# Mutational analysis of a minibinder against a DUF427 domain-containing protein

The target was a DUF427 domain-containing protein from Phyllobacteriaceae.

Target sequence: MQPLAANSARHPGALTITPFNGTVTVRFSDAIVASTERAKVLHEEGHDPVFYIPFEDIYFDLLEKTNTTRRSPSKGTASYWRVHAVGGSADDFMWAYETPDTPAKAIARHGAFDPDKARIDADPAEDKRHTPHIPE

Starting minibinder sequence: RRFYFLSEEERRRLIARIFRIALADFRARLRRAGASGGGAISEADFEDFLRDVRRAFPHLDDDYLDLIEKELRAYFAAYLAAR

Predicted complex (target, then binder):
């Protein structure tokens, strides 16, 4: 769900944020914009879940912050970034709540990506975590 | 923009960030291989992954990619030794 939702579910601000156990990778064309083992999932009633990826796991050299902002009643004001890679660009590719409202504090310094523009692959960690043969 | 020279410290941080990103993606591939019952990642699969890395981080100089690949090869060697 993008921050442009003008309405709320029957419980405005009823959202939860939980860690995702696994890897989330975000691509644009052939470029990897982000890949992380520390994504969070934002759940909001009436909306599809959204991955939020920590800034430290994002390849910002492909991204340009723009002047576009959107207000979310439950999360605060989102800033937007455009992506540039070989062969193309896309506006409003990533957003983030740089000073999120209290219910969304856990996604401060995390970015979310438009699924119509980004290829987002989630690979859950299986079965009780770490296999012994994958080095740390 | 990234068309000017980076300081040595800025360069180190960028290389470390890209290495972490590439490594997270590779670890996902390892998990998929183990979980699906398709077996381990082969040396050929790893070389394909390294080619993907070169395409995945545009604007990154080849000497930076060479350092990242060196570290990814060390990681893969540890994976092979552990299985």
């Amino acid at each position: 769900m993008q921050p442009l939702a003008a309405n709320s579910a029957r419980h405005p601000g009823a959202l939860t944020i939980t860690p995702f156990n696994g890897t989330v990778t975000v691509r644009f064309s052939d470029a990897i914009v982000a890949s992380t083992e520390r994504a969070k999932v934002l759940h909001e009633e009436g909306h599809d879940p959204v991955f939020y990826i920590p800034f430290e796991d994002i390849y910002f050299d492909l991204l340009e912050k723009t002047n576009t902002t959107r207000r979310s009643p439950s999360k605060g004001t989102a800033s937007y970034w455009r992506v540039h890679a070989v062969g193309g660009s896309a506006d409003d590719f990533m957003w983030a709540y740089e000073t999120p409202d209290t219910p969304a504090k856990a996604i401060a310094r995390h970015g979310a990506f438009d699924p119509d523009k980004a290829r987002i692959d989630a690979d859950p960690a299986e079965d009780k975590r770490h296999t012994p043969h994958i080095p740390e | 923009r990234r068309f000017y020279f980076l300081s040595e410290e800025e360069r180190r941080r960028l290389i470390a960030r890209i290495f972490r990103i590439a490594l997270a993606d590779f670890r996902a591939r390892l998990r998929r291989a183990g979980a699906s019952g398709g077996g381990a990642i082969s040396e050929a699969d790893f070389e394909d992954f390294l080619r993907d890395v070169r395409r995945a981080f545009p604007h990154l100089d080849d000497d930076y990619l060479d350092l990242i690949e060196k570290e990814l090869r060390a990681y893969f060697a540890a994976y092979l030794a552990a299985r």

All structures described here, and every gain, loss or absence of change, were computed rather than measured.

## E71→L

The first variant replaced E71, in the binder's third helix, with leucine. The glutamate had no persistent contact with the target. The variant was far inferior by the score, and the starting design remained the running best.

L71 made no persistent contact either, but binder R27 and L30 lost their packing against target I134, and R27 lost its hydrogen bond to the backbone of target P135. The effect was presumably indirect, perhaps a shift in the helices that held the target's C-terminal tail.

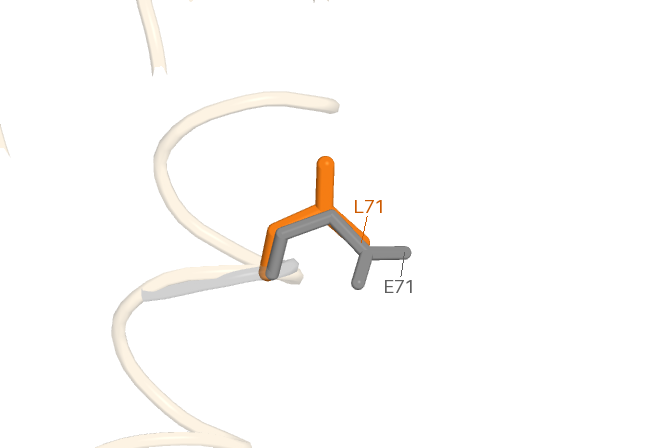
The site of E71→L, with the old side chain in gray and the new one in orange; target residues, blue in the close-ups, are too distant to appear here. The close-ups each come from a single predicted structure, whose polar contacts are dashed; the text follows the consensus of the predictions, so the two can differ.

## R2→N/R31→E

Binder R2, in the N-terminal loop, formed a salt bridge with target D61. R31, in the first helix, paired with target E37, donated a hydrogen bond to T23 and lay against A125. The calculation strongly disfavored the double mutation, which was discarded.

The binder could no longer be placed reliably on the target. Both mutations removed a positive charge from an acidic partner, and a glutamate at position 31 would be expected to repel target E37. Their separate shares of the loss could not be determined.

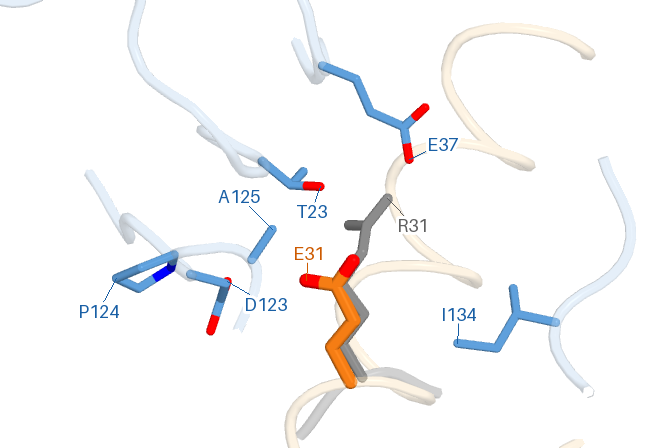
R31→E, overlaid on the earlier design's pose, with target T23, E37, D123, P124, A125 and I134.

## R31→H/R55→E

Here binder R31, the partner of target T23, E37 and A125, became histidine, while R55 in the second helix, which only grazed target D30 and A31, became glutamate. By the score, this pair was far inferior to the starting design.

Again no dependable binding arrangement emerged. Histidine is shorter than arginine and mostly uncharged at neutral pH, making it a poor partner for target E37, while binder E55 would bring a negative charge near target D30. Either could have been responsible, although both variants lacking R31 had now fared badly.

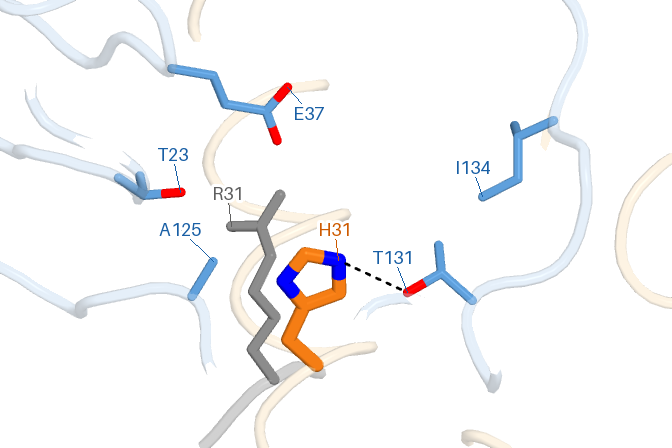
R31→H with target T23, E37, A125, T131 and I134.

## D25→N/P58→K

Binder D25, in the first helix, formed a salt bridge with target R27, a hydrogen bond with T25 and a backbone hydrogen bond with S35, and it rested against I32. Binder P58, in the loop after the second helix, touched target A31 and L62 and made a backbone hydrogen bond with Y59. Mutating both was heavily disfavored by the calculation.

N25 retained the contacts with target I32 and S35 but lost those with T25 and R27. K58 exchanged the proline's partners for target V86. Binder A56 lost its backbone hydrogen bond to target I32, and the hold on the tail loosened. New contacts from binder R55, A56 and H59 evidently did not compensate. Neutralizing the aspartate and removing the proline's restraint on the loop were both plausible causes.

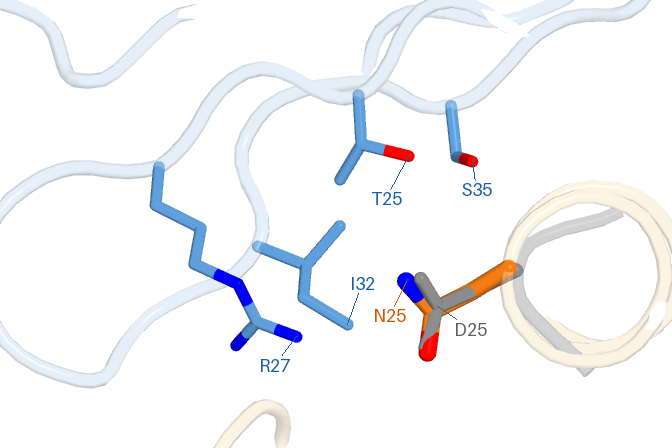
D25→N with target T25, R27, I32 and S35.

## I21→V/D25→F

In the binder's first helix, I21 nestled among target S35, D57, I58 and Y59, one turn from D25 and its polar partners, target T25 and R27. The variant carrying valine and phenylalanine at these positions proved far inferior by the score and was set aside.

Its position on the target was uncertain. Valine would fill less of the space occupied by isoleucine, and phenylalanine would put a bulky, uncharged ring where a carboxylate had been. The result was consistent with a need for negative charge at position 25, without isolating it.

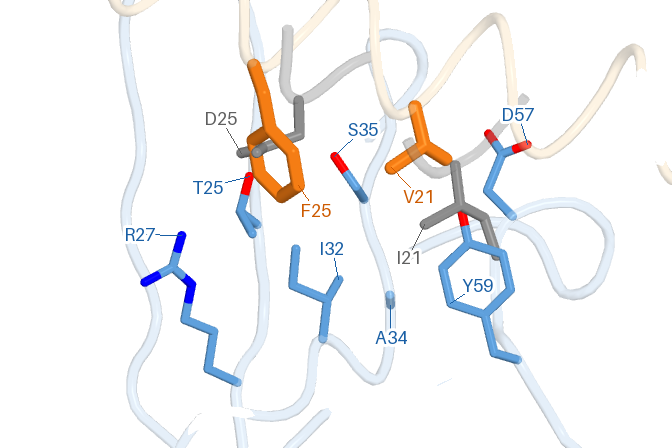
I21→V/D25→F with target T25, R27, I32, A34, S35, D57 and Y59.

## R27→Q

Binder R27, in the first helix, linked two parts of the target: it formed a salt bridge with E37, and it engaged the tail by lying along I134 and hydrogen bonding to the backbone of P135. The calculation strongly disfavored glutamine here.

This mutation alone was enough to leave the complex without a reliable model. Glutamine can donate hydrogen bonds, but it probably lacked the charge and reach to serve target E37 and the tail at once.

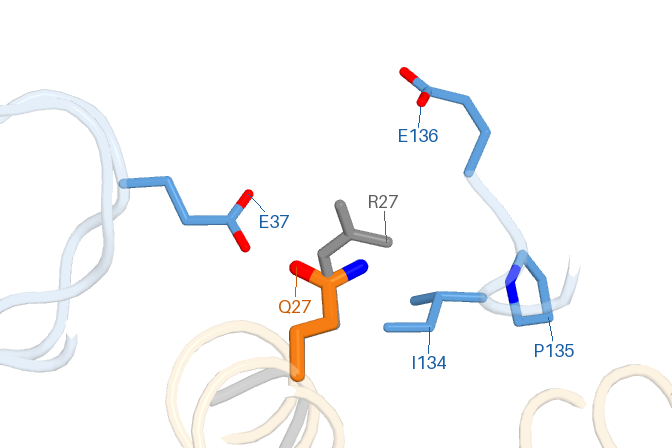
R27→Q, overlaid on the earlier design's pose, with target E37, I134, P135 and E136.

## F57→G

The ring of F57, in the loop following the binder's second helix, lay against target I32 and Y59. With glycine in its place, the design was far inferior by the score.

No well-defined complex was predicted. Removing the side chain would uncover a hydrophobic patch on the target, and glycine's flexibility might also unsettle the neighboring binder residues A56 and P58, both of which made backbone hydrogen bonds across the interface.

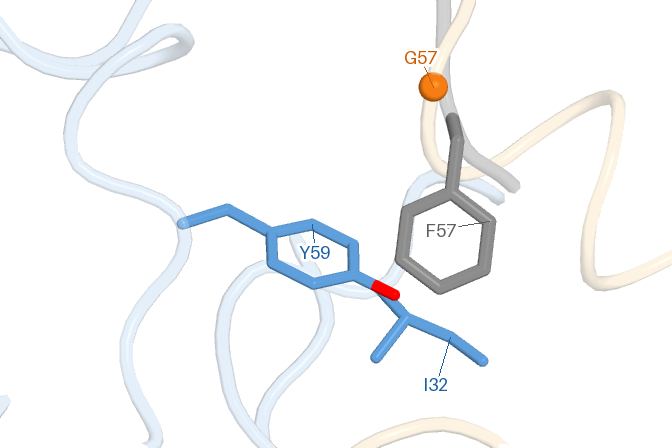
F57→G with target I32 and Y59.

## Y79→F

Binder Y79, in the third helix, rested against target P135. The change to phenylalanine, which removed only a hydroxyl group, was disfavored by the calculation, though less severely than the preceding mutations.

F79 touched target P132 instead, and binder R27 lost its hydrogen bond to the P135 backbone. The tyrosine may have helped to position the tail, although no hydrogen bond from its hydroxyl to the target had been seen.

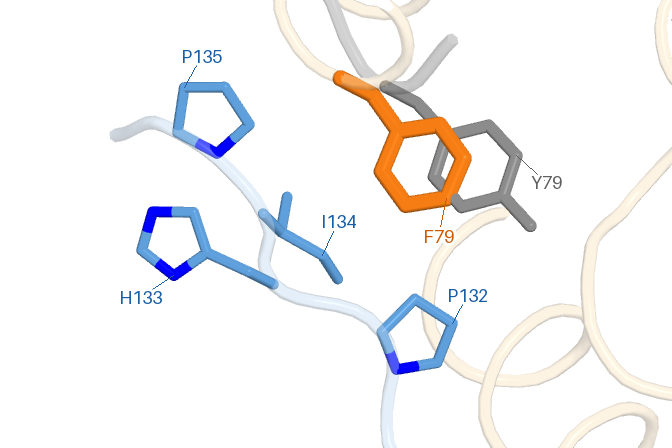
Y79→F with target P132, H133, I134 and P135.

## R20→Y

From the binder's first helix, R20 formed a salt bridge with target D57 and a hydrogen bond with the backbone of E56. The score placed the tyrosine variant far below the starting design, which remained the running best.

The variant could not be docked with confidence. A rigid, neutral ring was probably a poor substitute for a flexible cation beside this acidic target loop.

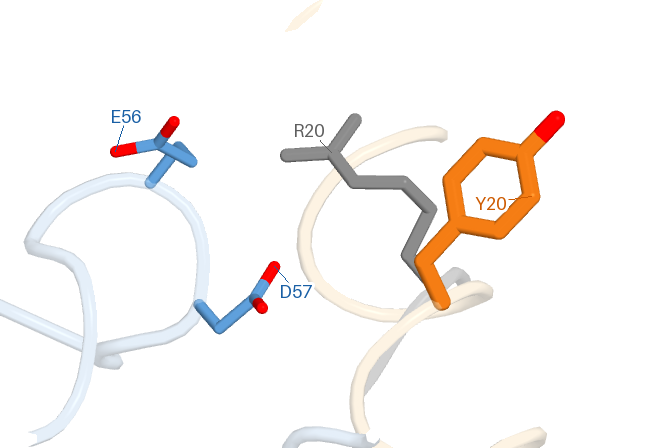
R20→Y, overlaid on the earlier design's pose, with target E56 and D57.

## A56→M/A82→T

Binder A56, in the second helix, sat against target I32 and shared a backbone-to-backbone hydrogen bond with it. A82, in the third helix, only brushed target H133. Enlarging both side chains was strongly disfavored by the calculation.

M56 preserved the interactions with I32, T82 settled against H133, and binder I21 and H59 gained contacts with target I32 and L62, respectively. However, binder A28 parted from target D123, and P58 lost its backbone hydrogen bond to target Y59. The added bulk may have displaced the binder slightly, but the contacts did not readily explain so large a decline.

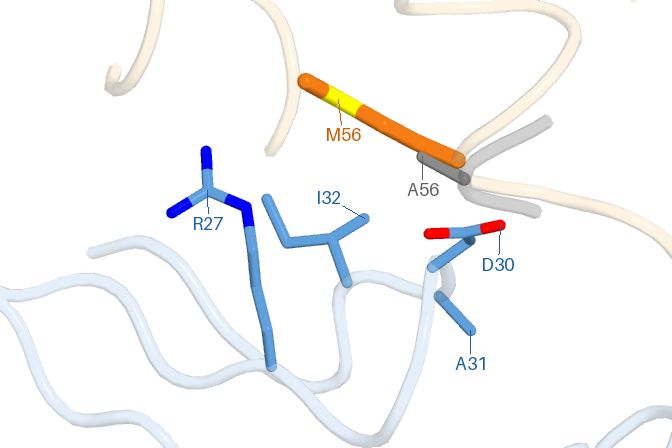
A56→M with target R27, D30, A31 and I32.

## R32→K/A35→R

Toward the end of the binder's first helix, R32 formed a salt bridge with target D123, and A35 touched E126. The variant with lysine and arginine at these positions was superior by the score and became the running best.

K32 still lay against D123 but did not keep the salt bridge. R35 formed salt bridges with both D123 and E126, and binder R31 also paired with D123. Farther away, binder R17 gained a hydrogen bond to the backbone of target E56. Extra positive charge facing the acidic D123–E126 stretch was the likely benefit, although neither mutation was tested alone.

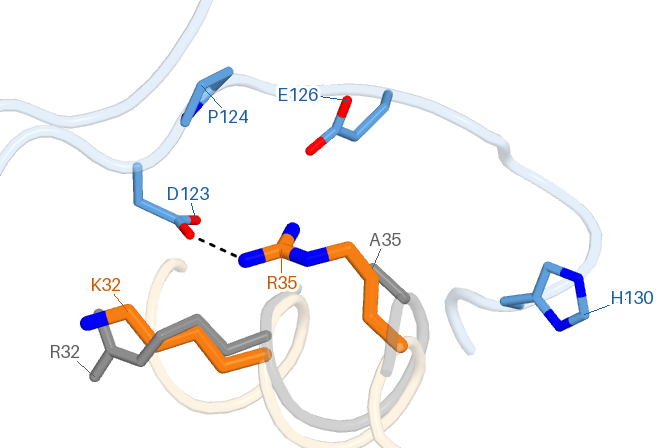
R32→K/A35→R with target D123, P124, E126 and H130.

## R55→Q

On this new background, binder R55, with its marginal contact with target D30 and A31, was changed to glutamine. The calculation disfavored the variant relative to the running best, and the arginine was kept.

Q55 remained at the fringe of the same residues. Binder R17 lost its hydrogen bond to target E56, and D25 no longer touched target I32. A positive charge near target D30 may have been useful even without a salt bridge, in keeping with the poor showing of the earlier variant containing R55→E.

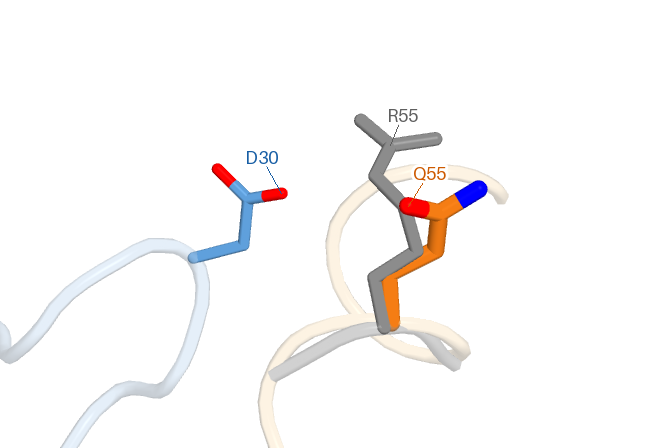
R55→Q with target D30.

## G39→A/R55→K

Binder G39, in the loop after the first helix, had no lasting target contact, and R55 lay at the edge of target D30 and A31. Alanine and lysine at these sites left the score essentially unchanged, so the running best was retained.

A39 stayed clear of the target, and K55 skimmed the same residues as the arginine. The contacts of binder R17 with the target E56 backbone and of A82 with target H133 disappeared at no evident cost. The contrast with glutamine suggested that position 55 needed a positive charge more than arginine in particular.

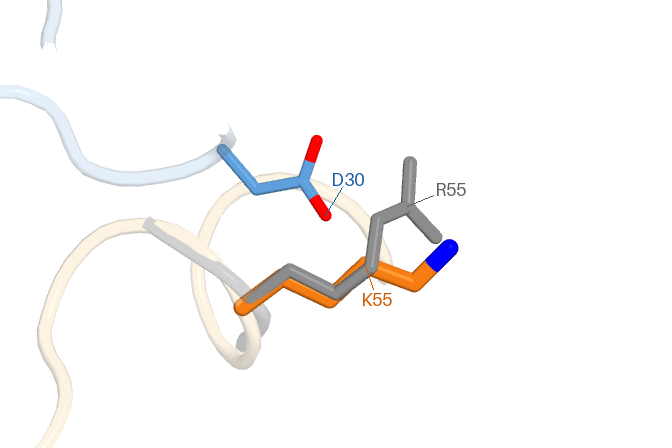
R55→K with target D30.

## I21→T/G39→D

This variant placed threonine at binder I21, which was surrounded by target S35, D57, I58 and Y59, and aspartate at the noncontacting G39. It was inferior to the running best by the score and was not carried forward.

T21 touched target I32, S35 and Y59 and hydrogen bonded to Y59, but no longer reached D57 or I58. Binder R17 shifted toward target Y59, and R20 lost its hydrogen bond to the E56 backbone. As with valine, a smaller side chain may have filled the site less well. D39 made no lasting contact, but an effect on the binder's loop could not be excluded.

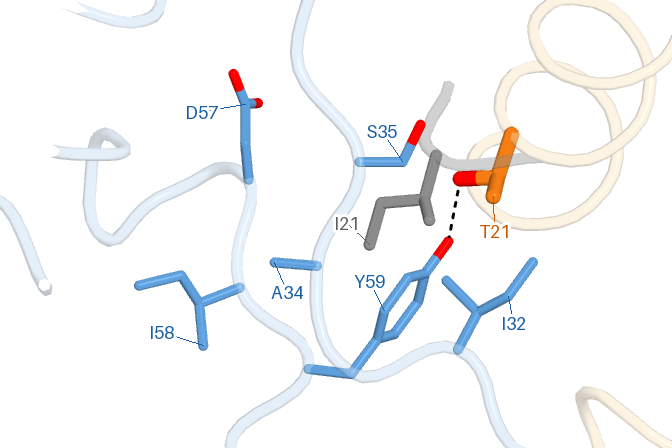
I21→T with target I32, A34, S35, D57, I58 and Y59.

## A28→S

Binder A28, in the first helix, fitted against target T23 and D123. The calculation favored serine, and this variant became the running best, retaining R32→K/A35→R.

S28 kept both contacts and added a hydrogen bond to D123, while binder K32 gained a salt bridge with target D121. Serine apparently supplied a donor for the carboxylate while remaining small enough for the site. The hydrogen bond from binder R17 to target E56 and the contact of A82 with target H133 were lost, again suggesting that they were dispensable.

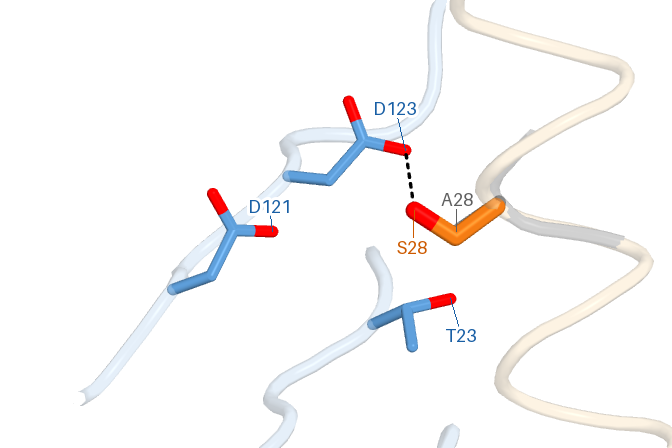
A28→S with target T23, D121 and D123.

## R27→E/R35→M

Binder R27 joined target E37 to the tail at I134 and P135. R35 formed salt bridges with target D123 and E126 and a hydrogen bond with the P124 backbone. Replacing them with glutamate and methionine gave a design that was far inferior by the score.

The binding mode became indeterminate. A glutamate at position 27 would be expected to repel target E37, and methionine could not sustain the salt bridges at position 35. Given the earlier R27→Q result, losing R27 might have sufficed on its own.

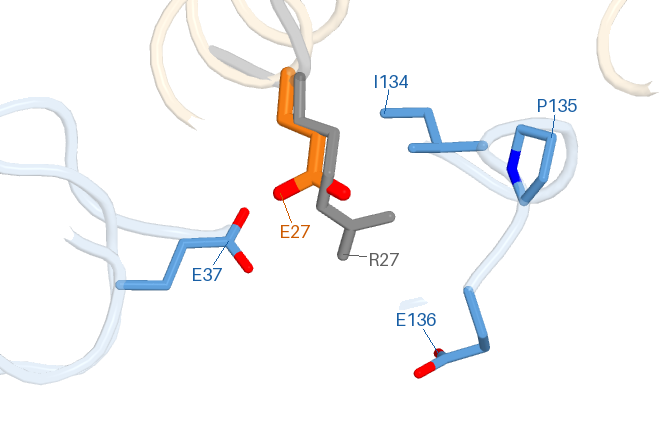
R27→E, overlaid on the earlier design's pose, with target E37, I134, P135 and E136.

## The final design and the target's preferences

The best design overall carried A28→S/R32→K/A35→R. It was superior to the starting design by the score, and its interface was predicted with confidence.

Final sequence: RRFYFLSEEERRRLIARIFRIALADFRSRLRKAGRSGGGAISEADFEDFLRDVRRAFPHLDDDYLDLIEKELRAYFAAYLAAR

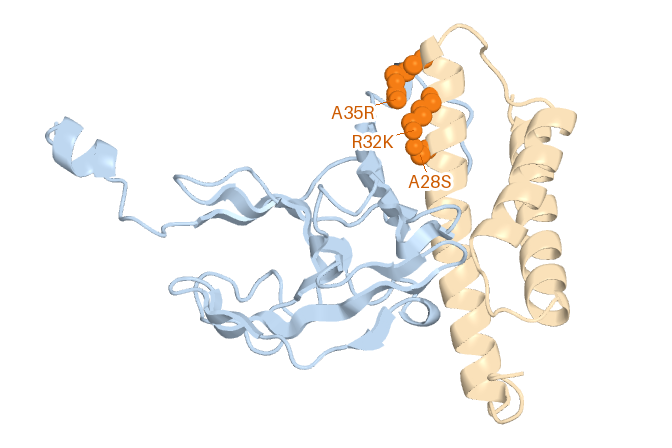
The final complex, with the target in pale blue, the binder in pale orange and the side chains that differ from the start as orange spheres.

The predictions favored a first helix that presented positive charges to the target's acidic residues. Single mutations supported arginine at binder position 20, facing target D57, and at 27, between target E37 and the tail. Paired mutations pointed, less directly, to R31 near target E37, to K32 and R35 along target D121–E126, and to an acidic D25 opposite target R27. A small hydrogen-bond donor suited position 28, beside target D123, and either arginine or lysine appeared acceptable at 55.

Around target I32 and Y59, the models preferred the hydrophobic side chains of binder I21 and F57, with A56 and P58 supplying backbone hydrogen bonds. Against target P135, tyrosine was preferred to phenylalanine at binder position 79. The calculations argued against neutralizing or reversing the interface charges, shrinking the hydrophobic residues, or enlarging A56 and A82 together. They also cautioned against treating a noncontacting residue such as binder E71 as free to change, since its replacement loosened the predicted hold on the target's tail.